A nanobody against a PqqD family chaperone

The target was a PqqD family peptide modification chaperone from Nocardioides yefusunii: MSNAADAPLPAAPAAGSGALSHSPDVAHTSVDPSGRHALVDLSSPSTPPRILAGPAAVIWECVDGSRDRAAVVAAVADEVGLSPDEVRDDVEGFVGELLGLGLLREGPA

The starting binder was this nanobody: QVQLVESGGGLVQAGGSLRLSCAASGRIRGIIRMGWFRQAPGKERESVAAISWRRGGTHYADSVKGRFTISRDNSKNTVYLQMNSLKPEDTAVYYCAAEKWQGRGVNDYNIYWGQGTQVTVSS

Predicted structure:
């Protein structure tokens, strides 16, 4: 029976403060004319490629190195003709997932 | 709920040109991308070209790069495929397709298909 140590948690990083970019450790390519992207993490080459299609592919394309989270939400909404409110939760959730996987980076504000 | 109507197919000699059109109507809000696929007899349907709905970014199959151009007329909700330097291997039924996001998750999207238009390239 293990004891949970009462260690201080590190401060949560500030959310949505800096520009988002594709990780330099990720090779990616458009895999066909339908706009899908295959992502290969070069730091973990035994991991199978991840396929981004549909809205996920649009989100990946809208991360261009100059946009923070809110700007990515706005760019995605504009691209697909929906409102930012309609896409915000999905875009922020997916961006968070990609950040957690190390496929995106978020810079300082 | 999205209707796609293709036109512009036909018979053409090798080296010739055709321009396909695809008009989108109905509930077109949320379309991400439109494009063209083709299917030759006995073969699987394959992607030919695609264009992002609003910003116009384009993608092409390697077999058509430099010969085919996809474009969009925003005022008519219509995409075009200009096909130049046609070869007998381009003979197929060409289908317009549209991807539409429902806004309920990044995996919740549908693909709508037109009925297809025949392109025949004679040698």
């Amino acid at each position: 029976m293990s004891n949970a140590a009462d260690a201080p948690l590190p401060a949560a990083p500030a959310a949505g403060s800096g520009a988002l970019s594709h990780s330099p450790d990720v090779a990616h390519t458009s895999v066909d004319p339908s706009g899908r992207h295959a992502l290969v993490d070069l730091s973990s080459p035994s991991t199978p490629p991840r396929i981004l299609a549909g809205p996920a592919a649009v989100i990946w394309e809208c991360v261009d190195g100059s946009r923070d989270r809110a700007a990515v939400v706005a760019a995605v909404a504009d691209e697909v003709g929906l409102s930012p409110d309609e896409v915000r939760d999905d875009v922020e959730g997916f961006v968070g997932e990609l950040l957690g996987l190390g496929l995106l980076r978020e810079g300082p504000a | 709920q999205v209707q796609l109507v293709e036109s512009g197919g036909g018979l053409v000699q090798a080296g010739g040109s055709l321009r396909l059109s695809c008009a989108a109507s109905g509930r077109i809000r949320g379309i991400i991308r439109m494009g063209w696929f083709r299917q030759a007899p006995g073969k699987e349907r394959e992607s030919v070209a695609a264009i992002s709905w609003r910003r116009g970014g384009t993608h092409y199959a390697d077999s058509v790069k430099g010969r085919f151009t996809i474009s969009r007329d925003n005022s008519k909700n219509t995409v075009y495929l200009q096909m130049n330097s046609l070869k007998p291997e381009d003979t197929a039924v060409y289908y317009c397709a549209a991807e539409k996001w429902q806004g309920r998750g990044v995996n919740d999207y549908n693909i709508y298909w037109g009925q297809g238009t025949q392109v025949t390239v004679s040698s």

The site combined a loop from Asp32 to Arg36 with helices bearing nonpolar residues, such as Pro55, Val80 and Phe94, and acidic ones, such as Glu61, Glu79 and Asp90. The structures were modeled, so every binding effect is a prediction, not a measurement. Numbering is sequential along each chain, rather than by antibody convention. Mutated residues are always the binder's, and the residues they touch are the target's.

Round one put phenylalanine in place of Ser52, glutamine for Trp53, and lysines for Arg55 and Tyr109. The first three had touched Glu79, Arg55 through a salt bridge, while Tyr109 had rested on Ala53, Gly54 and Pro55. Judged against the running best, here the start, the set conferred diminished predicted binding. Contact with Glu79 faded, and Lys109 sat near the target's Arg36, possibly repelling it.

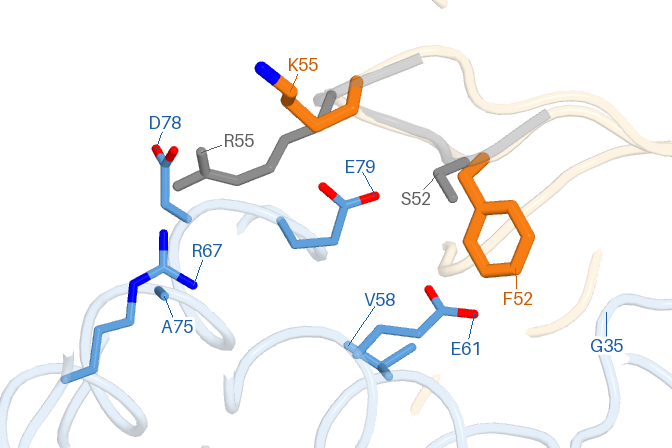
Lysine for Arg55 and phenylalanine for Ser52 near Glu61 and Glu79, with old side chains gray, new ones orange and target residues blue. Throughout, dashed lines are the polar contacts of just the one model drawn; a bond that most other predictions lack is treated as absent in the text.

Round two tried threonine in place of Ile111, which had no steady contact. The prediction was that binding stayed about the same. Threonine made no steady contact either, and the start remained the running best.

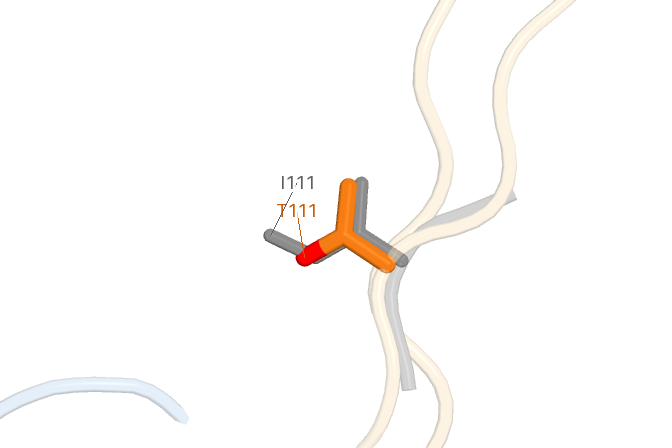
Threonine for Ile111, with no target residue close enough to draw.

Next came lysine in place of Arg54, which had lain against Glu79, and glutamine for Glu99, which had grazed Ser34 and Gly54. With these in the binder, predicted affinity roughly held. Both substitutes kept the old contacts, and neither was carried forward.

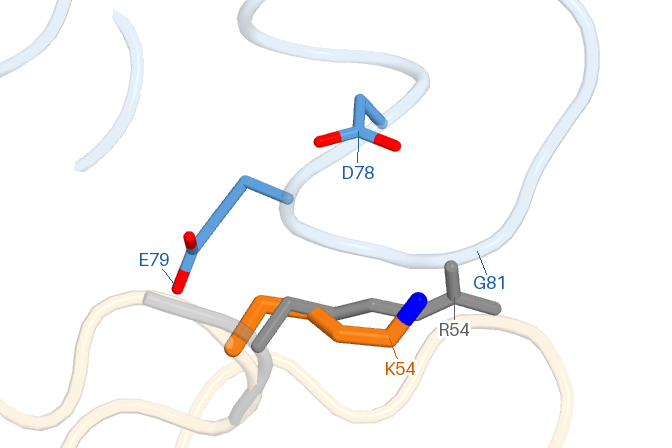
Lysine for Arg54, beside Asp78 and Glu79.

Round four placed serine alone at Arg55, the salt-bridge partner of Glu79. Afterward, the binder was expected to bind much as before. A backbone hydrogen bond survived, and the bridge seemed dispensable. The running best stayed unchanged.

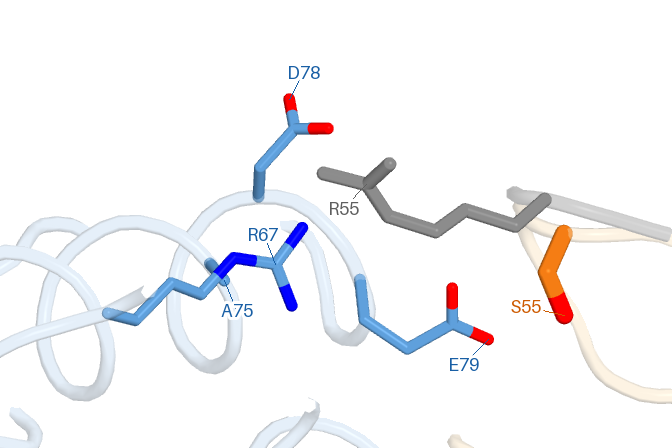
Serine for Arg55, near Asp78 and Glu79.

Round five combined lysine in place of Ile32, asparagine for Ser52, lysine for Gly103 and leucine for Val106. Ile32 had covered Gly54, Pro55, Val58 and Val80, and Val106 had met Pro55, Ala56 and Phe94; the others had made only glancing contact. The predicted effect was strongly unfavorable. No reliable pose emerged, though a charge on that nonpolar patch was one suspect.

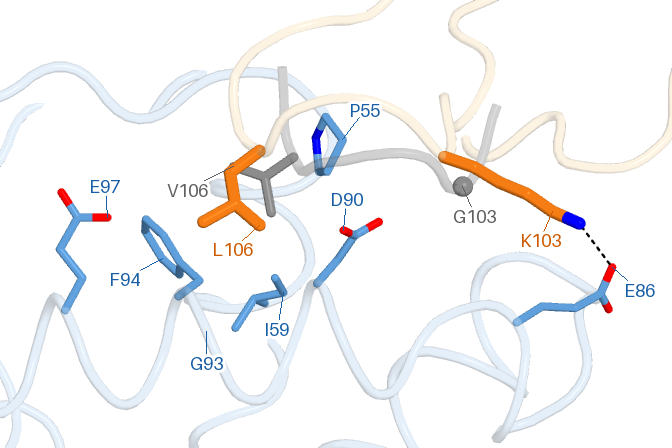
Leucine for Val106 and lysine for Gly103, near Pro55, Asp90 and Phe94.

Round six brought leucine in place of Arg29, lysine for Arg33, threonine for Trp101 and asparagine for Tyr109. The arginines had paired with Glu86 and Glu61, respectively, and both aromatics had leaned on Pro55. Against the running best, this conferred greatly diminished predicted binding. The binder's placement was again uncertain, perhaps because two large rings had gone together.

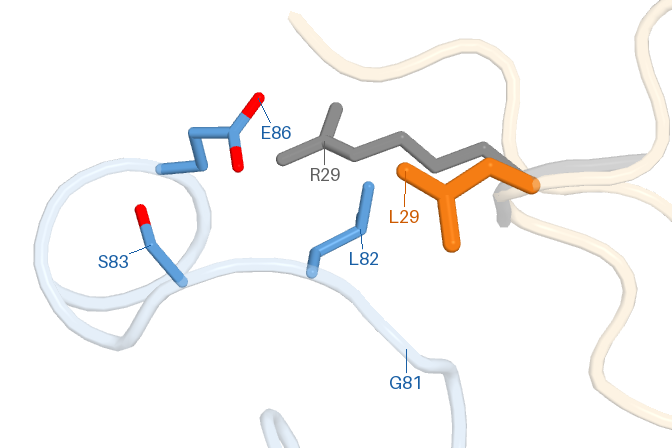
Leucine for Arg29, laid onto the earlier design's pose near Leu82 and Glu86.

Round seven introduced tyrosine in place of Ile32, glycine for Ser52, serine for Arg55 and glutamate for Asn110. Ile32 had occupied the nonpolar patch, Ser52 had brushed Glu79, Arg55 had paired with it, and Asn110 had lacked a steady partner. These were predicted to strengthen binding, and all four entered the running best. Tyr32 covered the same patch, and Ser55 gained a hydrogen bond to Glu79. My guess is that the broader ring helped, but it was not isolated.

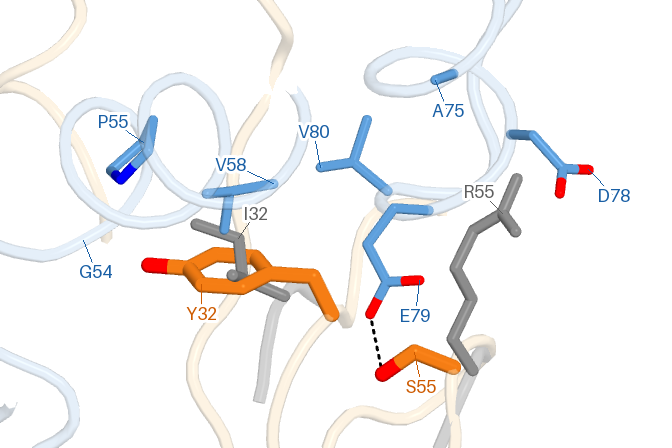
Tyrosine for Ile32 and serine for Arg55, near Pro55, Val58, Glu79 and Val80.

Round eight tried valine in place of Ala50, aspartate for Gly105, isoleucine for Val106 and lysine for Tyr109. Ala50 had grazed Pro33, Gly105 had bonded to Asp90 through its backbone, Val106 had met Asp90 and Phe94, and Tyr109 had covered Ala53 to Pro55. With these in, predicted affinity fell sharply. Val50 and Ile106 gained packing, but Lys109 kept little, and Asp105 lost the bond, plausibly repelled by Asp90.

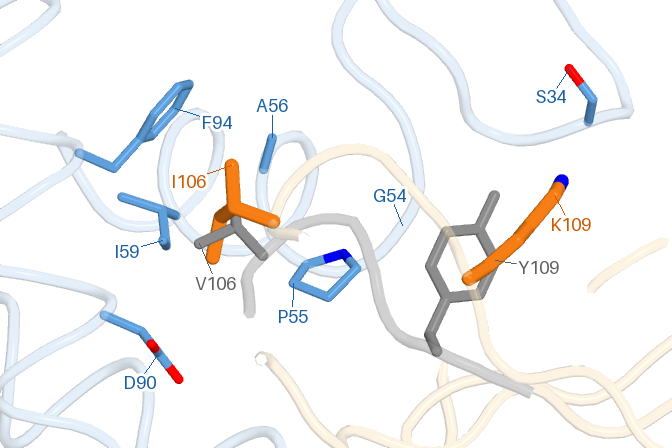
Isoleucine for Val106 and lysine for Tyr109, near Pro55, Ile59 and Phe94.

Then came glycine in place of Ile31, which had only brushed Val80. After this mutation, the binder was expected to bind more loosely. Contacts elsewhere actually increased, so they did not explain the result; glycine may have made the loop too flexible.

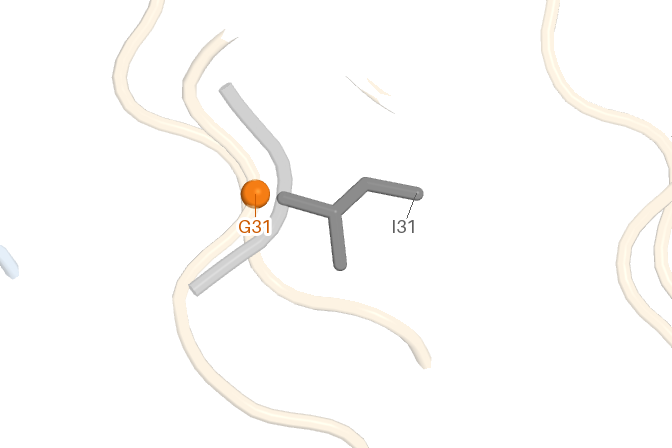
Glycine for Ile31, with no target residue near enough to show.

Round ten paired leucine in place of Arg33 with arginine in place of Gly52. Arg33 had by now only skimmed Glu61 and its surroundings, and Gly52 had skimmed Glu79. The predicted effect was favorable, and both joined the running best. Leu33 made little contact, while Arg52 formed a salt bridge with Glu61 and a hydrogen bond to the backbone of Gly35. The positive charge seemed better placed there.

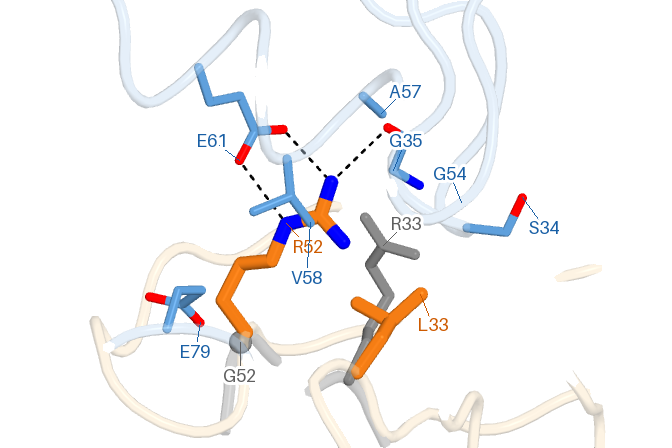
Leucine for Arg33 and arginine for Gly52, near Ser34, Gly35 and Glu61.

Round eleven put arginine in place of Gly105, whose backbone had held Asp90, and serine for Tyr109, which had spanned Ala53 to Pro55. Compared with the running best, the pair conferred weaker predicted binding. Arg105 kept the backbone bond without adding a salt bridge, and Ser109 reached only Pro55, so lost coverage may have mattered.

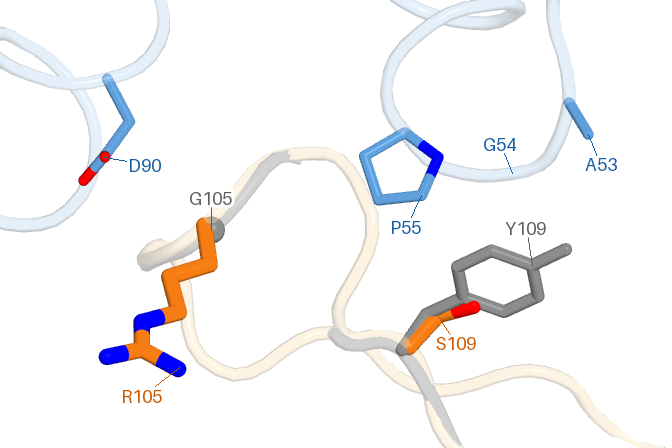
Serine for Tyr109 and arginine for Gly105, near Pro55 and Asp90.

Round twelve tried aspartate in place of Glu99, which had barely reached Ser34 and Gly54. This was predicted to strengthen binding, and it became the running best. Asp99 formed a salt bridge with Arg36, and the binder's Leu33 and Phe37 settled against that arginine too. The shorter side chain apparently positioned the same charge better.

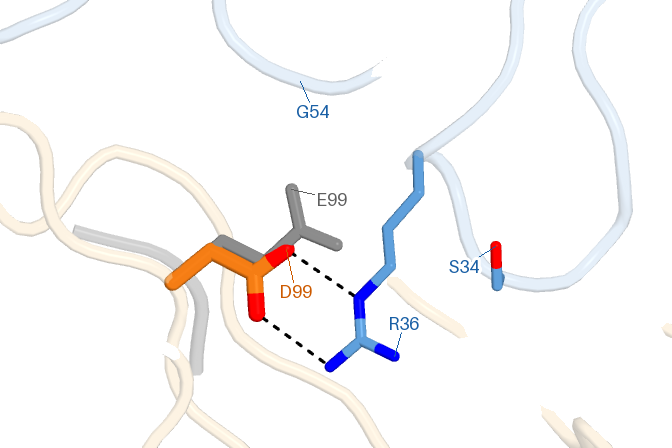
Aspartate for Glu99, near Ser34, Arg36 and Gly54.

Next were leucine in place of Asp99, the partner of Arg36, and phenylalanine for Gln102, which had grazed Leu82. With both in, predicted affinity dropped steeply. Phe102 gained nothing, while the salt bridge and the packing around Arg36 vanished, probably because leucine could not pair with its charge.

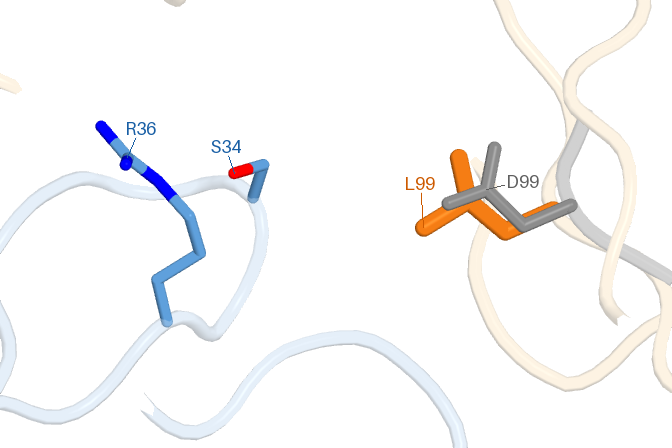
Leucine for Asp99, near Ser34 and Arg36.

Round fourteen put valine in place of Trp101, which had lain on Pro55, Val80 and Val87, and threonine for Tyr109, from the Ala53 to Pro55 stretch. Afterward, the binder was expected to bind far more loosely. Val101 reached Val80 and Leu82, Thr109 only Pro55, and packing around Arg36 loosened. The smaller side chains presumably left the surface underfilled.

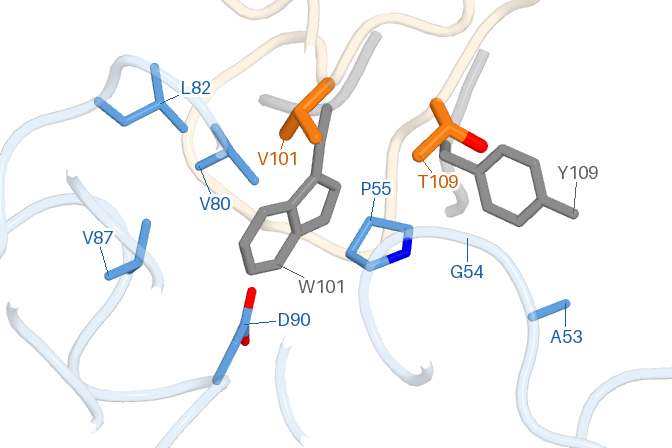
Valine for Trp101 and threonine for Tyr109, near Pro55, Val80 and Val87.

Round fifteen tried tyrosine in place of Gly105, still bonded to Asp90, and phenylalanine for Tyr109, still over Ala53 to Pro55. The predicted effect was heavily unfavorable. Both kept their contacts, yet the binder's Leu33 and Phe37 left Arg36. Either added bulk or the missing hydroxyl could have been responsible.

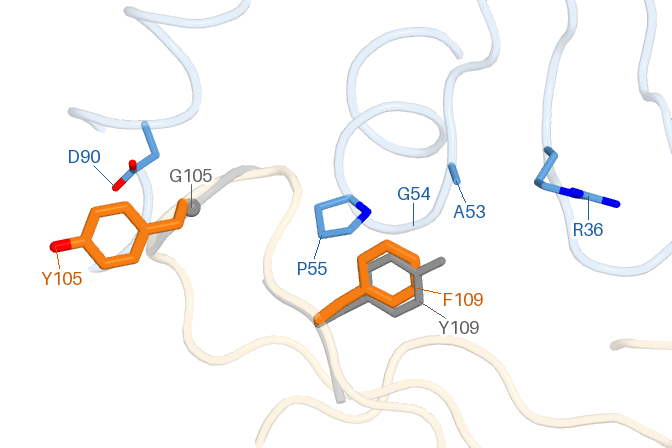
Phenylalanine for Tyr109 and tyrosine for Gly105, near Arg36, Pro55 and Asp90.

Round sixteen placed glutamine at Tyr32, which had covered Gly54, Pro55, Val58 and Val80. Judged against the running best, it conferred much weaker predicted binding. Glutamine kept the valines but lost Gly54 and Pro55, and packing around Arg36 slipped, suggesting that this patch needed a substantial hydrophobic surface.

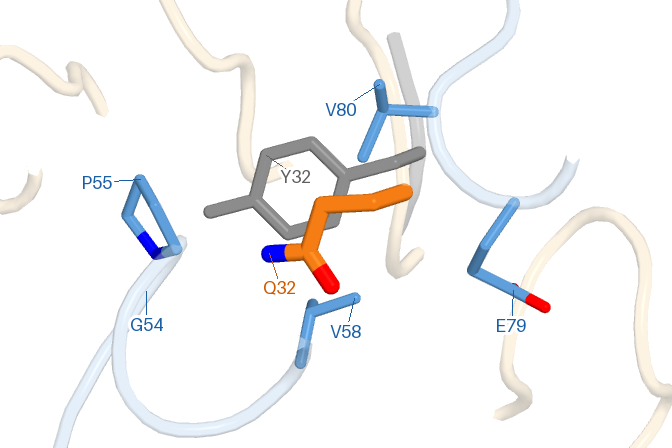
Glutamine for Tyr32, near Gly54, Pro55, Val58 and Val80.

The best design overall came from round twelve, carrying Tyr32, Leu33, Arg52, Ser55, Asp99 and Glu110. It had a confidently modeled interface and was predicted to bind far better than the start: QVQLVESGGGLVQAGGSLRLSCAASGRIRGIYLMGWFRQAPGKERESVAAIRWRSGGTHYADSVKGRFTISRDNSKNTVYLQMNSLKPEDTAVYYCAADKWQGRGVNDYEIYWGQGTQVTVSS

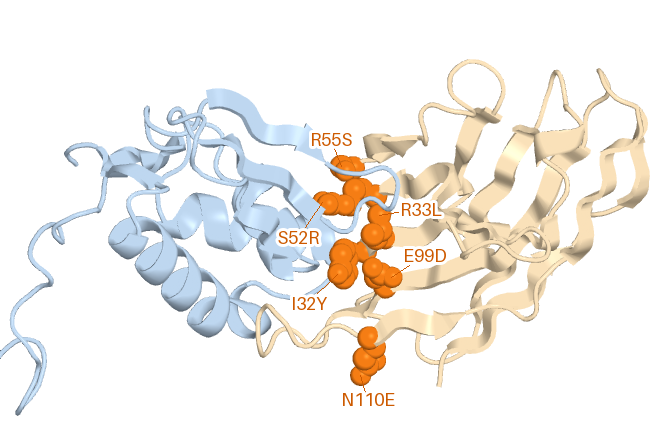
The final complex, target pale blue and binder pale orange, with side chains changed from the start as orange spheres.

So what did this target want? The predictions favored aromatics around its Pro55, namely the binder's Tyr32, Trp101 and Tyr109, though the last two were only changed in combinations. They favored well-placed charges, with binder Asp99 facing target Arg36 and binder Arg52 facing target Glu61, while serine sufficed at binder position 55. They also favored keeping the binder's Ile31 and, less certainly, Gly105. The things to avoid were glutamine or lysine at binder position 32, shrinking the aromatics, and removing the negative charge opposite the target's Arg36.